Mutations in a minibinder against chorismate mutase

The target is a chorismate mutase from Hyphomicrobiales, possibly a single domain of the full protein. Its binding site is mostly helical and mixes hydrophobic side chains with charged ones, especially arginines.

Target sequence: MTASPQRIAQLSRMEEARRQTQRQLDMIDRQIIRRMTALIPQLGRKRAAYRHGKPADPSAFLERYRSNLAAITAERQPEIDALSRKLARQDAAIEALRERCGAGPCGSRPAQPADAAAVEDGRRACRPGEQRGGLI

Starting binder, a three-helix design of 93 residues: SEMERVMEQAERDMKEMFGGINELMKELVELDPELAEPRENILQDQKDLMEALKEMAAQQDDPDLVRRRVAEAFDKLYAVMLRRAERAERKVR

A model of the two together, with the target as the first chain:
Amino acid sequence: MTASPQRIAQLSRMEEARRQTQRQLDMIDRQIIRRMTALIPQLGRKRAAYRHGKPADPSAFLERYRSNLAAITAERQPEIDALSRKLARQDAAIEALRERCGAGPCGSRPAQPADAAAVEDGRRACRPGEQRGGLI
Amino acid sequence: SEMERVMEQAERDMKEMFGGINELMKELVELDPELAEPRENILQDQKDLMEALKEMAAQQDDPDLVRRRVAEAFDKLYAVMLRRAERAERKVR
Repeated sequence: MTASPQRIAQLSRMEEARRQTQRQLDMIDRQIIRRMTALIPQLGRKRAAYRHGKPADPSAFLERYRSNLAAITAERQPEIDALSRKLARQDAAIEALRERCGAGPCGSRPAQPADAAAVEDGRRACRPGEQRGGLI
Repeated sequence: SEMERVMEQAERDMKEMFGGINELMKELVELDPELAEPRENILQDQKDLMEALKEMAAQQDDPDLVRRRVAEAFDKLYAVMLRRAERAERKVR
């Protein structure tokens, strides 16, 4: 019992909670995909192109498709953002607890700024222009 | 016909474009079996997308229009599916 059974149980609970957060994110993205997929035939149907008594010009489908996807995405984006941040916090907390259980103390970064979450991917080319202000 | 060639190309394009996601998910499932359901959902959503595009194409007489609609649908929905796969990758890495 030198290892903390409470710490082992805490890790298990945190991993389960993370799995649930990931399922929620995946379901939201899947709902976006399924809604857009279901719209594709309807946007091309006579009913969808019925406006003003004739098939619309060729670009009308593209405009409606883009508008619907943007609206559906924007409707869900705050939810996605909140869950993505929660997932990142869960990942960081799980990693920190695993280090305490297995690797011993490594307190070079006691606070957890966002840079800790990305430290393991110090692969070259993986950040070729991803400074956070590097908008293009 | 031209429309048949457009939809045959669309099927090939989808397999090539989404193939990387599909291979990634297959590898991730070997590391974490809990990703099996997300992988199957991604595959099913791709199948449903192709069927929806085929249904849309059957109502069209303009191959250039269908080509553009297919490209837009692939581009936008690929981004969402890639996000799902990248999220799964972060879990196991």

All structures and effects on binding here are computed predictions, not measurements. Each mutant is made from the reference, the best design so far, and compared with it. Mutations are always in the binder.

1. How is binding affected by M17E? Negatively, according to the prediction. M17, in helix 1, has no steady target contact, and the mutant cannot be placed reliably on the target. Contacts do not explain the loss, though a charge here might disturb the binder's own packing. The starting design remains the reference.

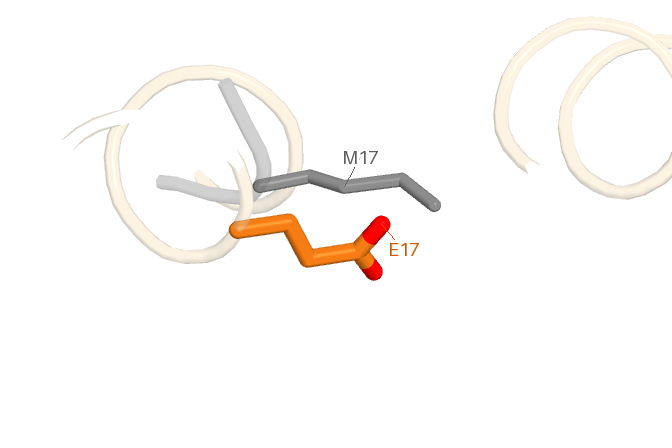
M17E, with the old side chain gray and the new one orange; target residues, blue in close-ups, are too distant to appear. The close-ups each come from a single predicted structure, whose polar contacts are dashed; the discussion ignores those that don't recur across predictions.

2. Will the target be bound less tightly after D48R? Yes, far less tightly, the prediction says. D48, in helix 2, only grazes target T37, and with arginine no dependable binding arrangement emerges. Swapping a negative charge for a long, positive side chain plausibly suits this arginine-rich surface poorly.

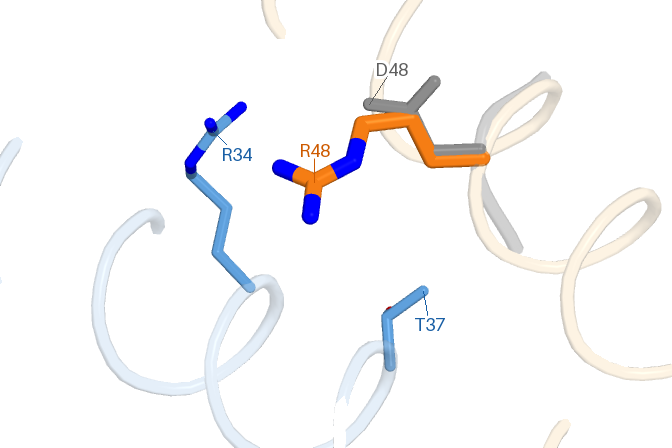
D48R laid onto the reference pose, with target R34 and T37.

3. Does binding get worse or better with A88E? Much worse, as modelled. A88, in helix 3, lightly touches target Q22, while the mutant's position on the target is uncertain. Glutamate may be too large or too polar for the space alanine occupies.

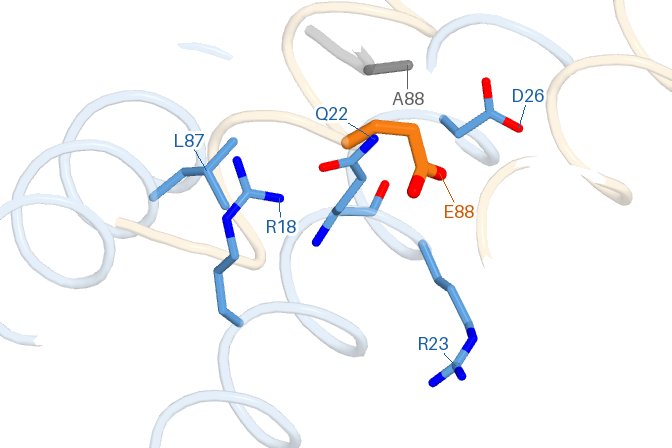
A88E laid onto the reference pose, with target R18, Q22, R23, D26 and L87.

4. What does K76F do to binding? It is predicted to improve it. In helix 3, lysine lies against target Y65 and L69, whereas phenylalanine meets target I32 and M36. An aromatic ring probably suits this hydrophobic patch better than a charged side chain. The binder shifts, and its L49, R69 and R83 gain packing against target M36, Y65 and D29 respectively, while its E34, D45 and L77 lose some. K76F is carried forward.

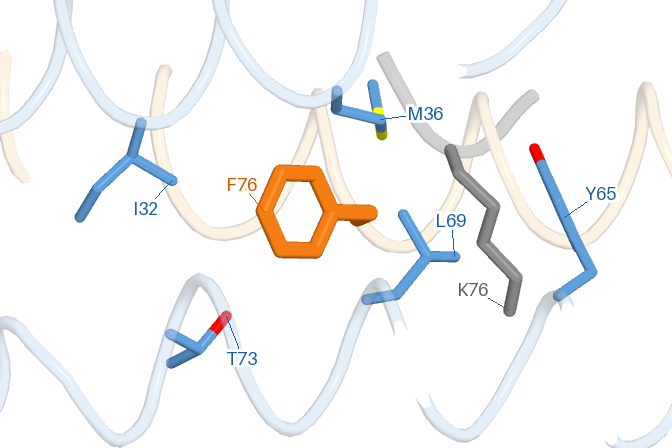
K76F, with target I32, M36, Y65 and L69.

5. Will the target be held less tightly after E34S? No, about as tightly, by the prediction. E34, in helix 2, forms a salt bridge with target R19, while serine finds no lasting partner. Binder R69, R87 and K91 also lose contacts, yet the bridge appears dispensable. The reference keeps E34.

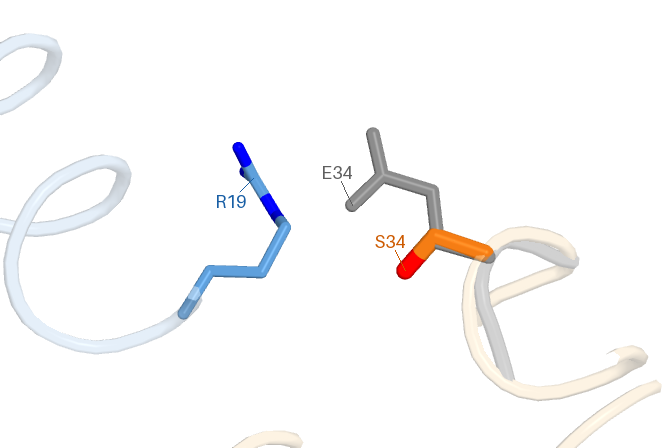
E34S, with target R19.

6. Can you tell me whether binding gets worse or better with K91S? Far better, the computation suggests. K91, near the end of helix 3, rests against target R19 and Q22, while serine rests against target R18. Removing a positive charge beside these arginines may relieve repulsion. The pose also changes: binder E34 forms a salt bridge with target R23, and binder L65 and E72 reach target P58 and L62, although binder L49 and R87 give up contacts. K91S joins K76F in the reference.

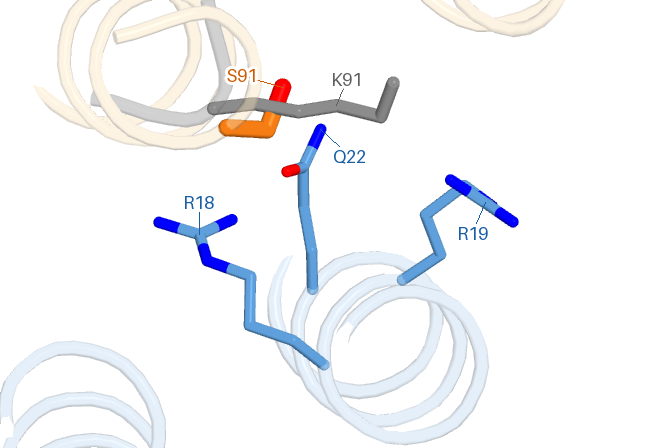
K91S, with target R18, R19 and Q22.

7. How is binding affected by Y78F? Very negatively, as computed. Neither ring makes steady target contact from this helix 3 position, but the binder moves, separating its L65 and E72 from target P58 and L62. The tyrosine hydroxyl may support the binder's own structure; direct contacts do not explain so large a loss.

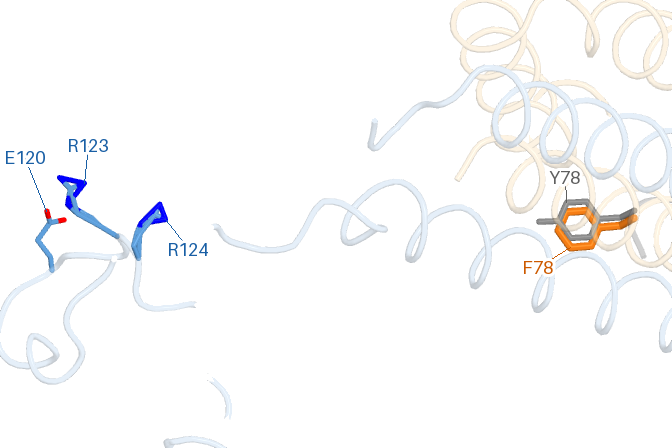
Y78F, with target E120, R123 and R124.

8. Will M56F loosen the hold on the target? No, predicted binding is about equal. Methionine in helix 2 sits against target I40, and phenylalanine keeps that contact while adding target G44. As the pose adjusts, binder L65 trades target P58 for L62, and binder E34 and E72 lose contacts. Gains and losses may cancel, and M56 stays.

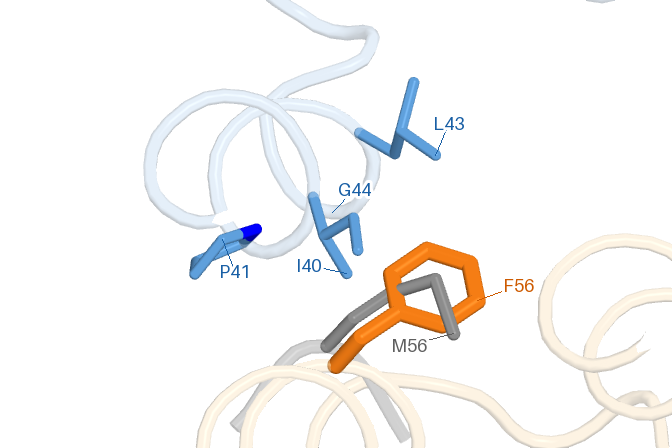
M56F, with target I40, P41, L43 and G44.

9. Is binding worse or better with E89V? Worse, in the prediction. Neither residue contacts the target steadily, though the binder shifts and its R84 stops packing against target R30. The cause may be indirect: valine favors helices less than glutamate does, and the mutation removes a negative charge from a binder facing many arginines.

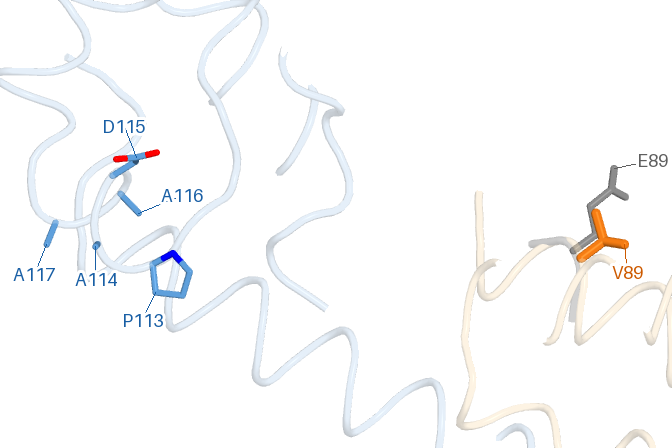
E89V, with target residues P113 through A117.

10. How does I21V affect binding? It doesn't, really, as modelled. The pose moves, but neither isoleucine nor the slightly smaller valine has a regular target partner from this spot in helix 1. The reference is unchanged.

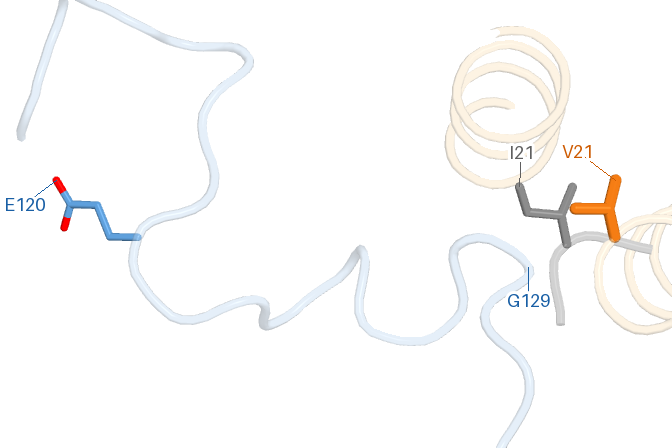
I21V, with target E120 and G129.

11. Will the target be bound less tightly after D13Y? No, similar binding is expected. D13, in helix 1, has no steady target contact, and tyrosine merely brushes target P128 and L135. Binder L65 gains target L62 as the pose shifts, while binder E34 and E72 lose contacts. Such a glancing touch seems to add little, and D13 stays.

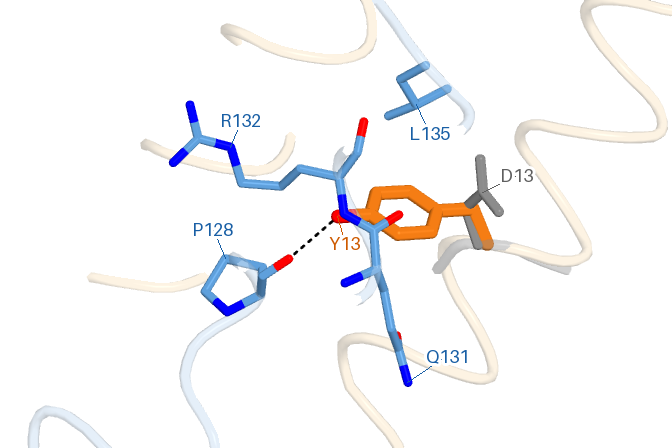
D13Y, with target P128, Q131, R132 and L135.

12. Does binding get worse or better with Q59G? Neither, by the prediction. Q59, at the end of helix 2, skims target P41, G44 and R45, and glycine skims target G44 and K46. Binder L65 and E72 slip off target P58 and L62 without evident cost. The glutamine seems to contribute little, but the mutation is not kept.

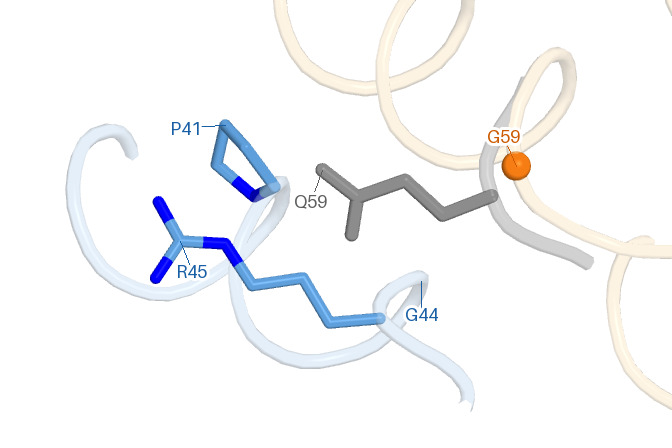
Q59G, with target P41, G44 and R45.

13. How is binding affected by A73F? Hardly at all, as computed. Alanine in helix 3 scarcely reaches target I40 and Y65, whereas phenylalanine packs against both and against target M36. In the shifted pose, the backbone of binder E72 hydrogen-bonds to target Y65, but binder A52 leaves target T37. Making room for the ring may offset its extra packing. The reference keeps A73.

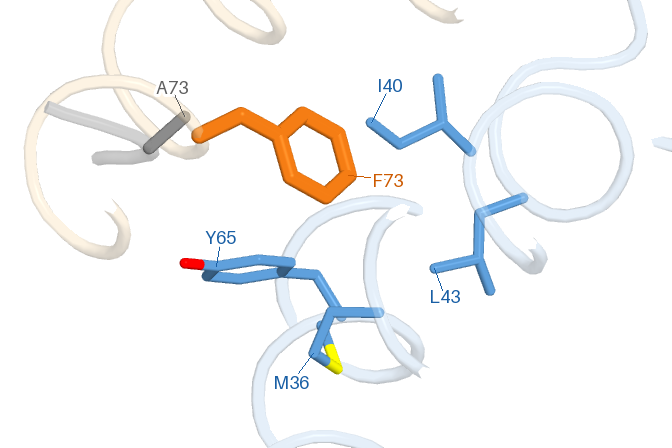
A73F, with target M36, I40, L43 and Y65.

14. Will the target be bound less tightly after R69L? No, more tightly, the prediction says. Arginine in helix 3 lies against target F61, L62 and Y65 and hydrogen-bonds to the backbone of that F61. Leucine gives up the bond but keeps those packing partners, probably covering them without the cost of burying a charge. The binder shifts, its L65 gaining target L62 and its E72 moving from target L62 to R66. R69L is carried forward.

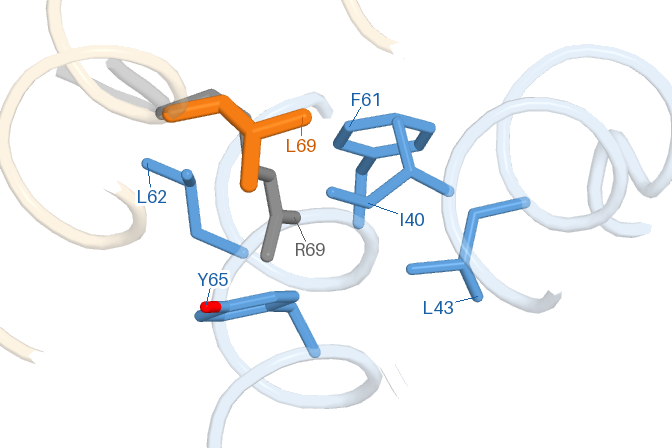
R69L, with target F61, L62 and Y65.

15. Can you tell me whether D62M makes binding worse or better? Neither, as modelled. The loop residue D62 just touches target P58, while methionine settles against target P58 and F61. The accompanying shift breaks the salt bridge between binder E55 and target R45, which may cancel the gain. D62 stays.

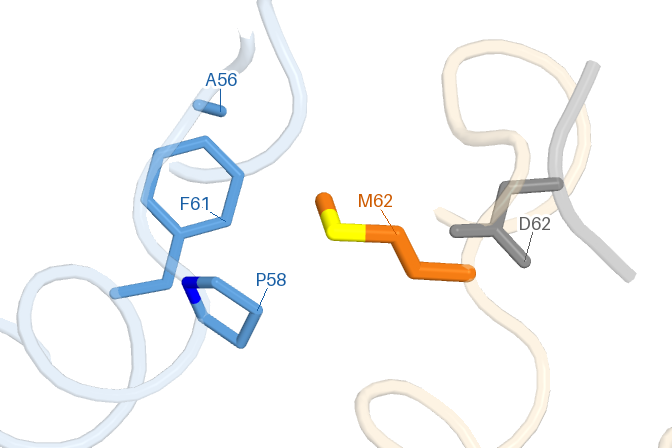
D62M, with target A56, P58 and F61.

16. What does R87H do to binding? Very little, in the prediction. Like arginine, histidine in helix 3 makes a backbone hydrogen bond to target R18 and packs against target Q22 and L87. It loses target L25 and the salt bridges to target D26 and D29. Those bridges may be worth little overall, perhaps because water competes for the charges. The mutation is not kept.

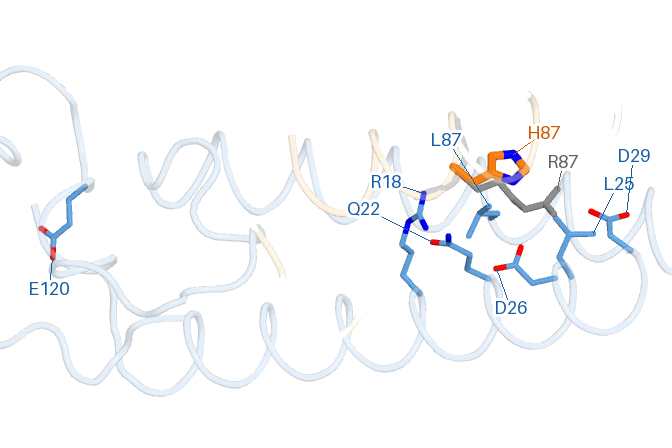
R87H, with target R18, Q22, L25, D26, D29 and L87.

The best design overall is K76F/K91S/R69L, with a confidently modelled interface and far better predicted binding than the start.

Final sequence: SEMERVMEQAERDMKEMFGGINELMKELVELDPELAEPRENILQDQKDLMEALKEMAAQQDDPDLVRRLVAEAFDFLYAVMLRRAERAERSVR

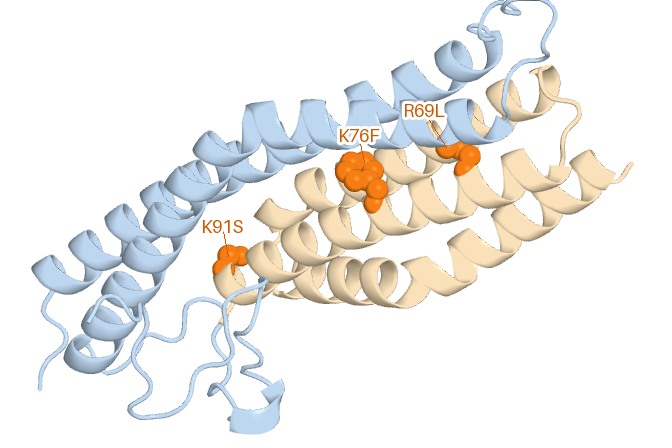
The whole final complex, with the target pale blue, the binder pale orange and the side chains changed by K76F/K91S/R69L as orange spheres.

What does this target want from a binder? The predictions favor an interface built on helices 2 and 3, with hydrophobic side chains in place of positive ones at positions 69 and 76. Binder L69 covers target F61, L62 and Y65, and binder F76 covers target I32, I33, M36 and L69. Around them, binder L53 and M56 meet target I40, and binder L77 and V80 meet target I33.

Among the charges, binder D45, E55 and E72 pair with target R30, R45 and R66, and binder R83 with target D29, though none of these pairs is tested alone. The salt bridges of binder E34 and R87 appear optional. At binder position 91, near target R18 and R19, small, neutral serine is strongly favored over lysine.

The predictions also favor keeping binder M17, D48, Y78, A88 and E89, despite their slight or absent target contact. Above all they disfavor arginine at 48, phenylalanine at 78 and glutamate at 88, and they give no reward for the extra bulk tried at 13, 56, 62 or 73.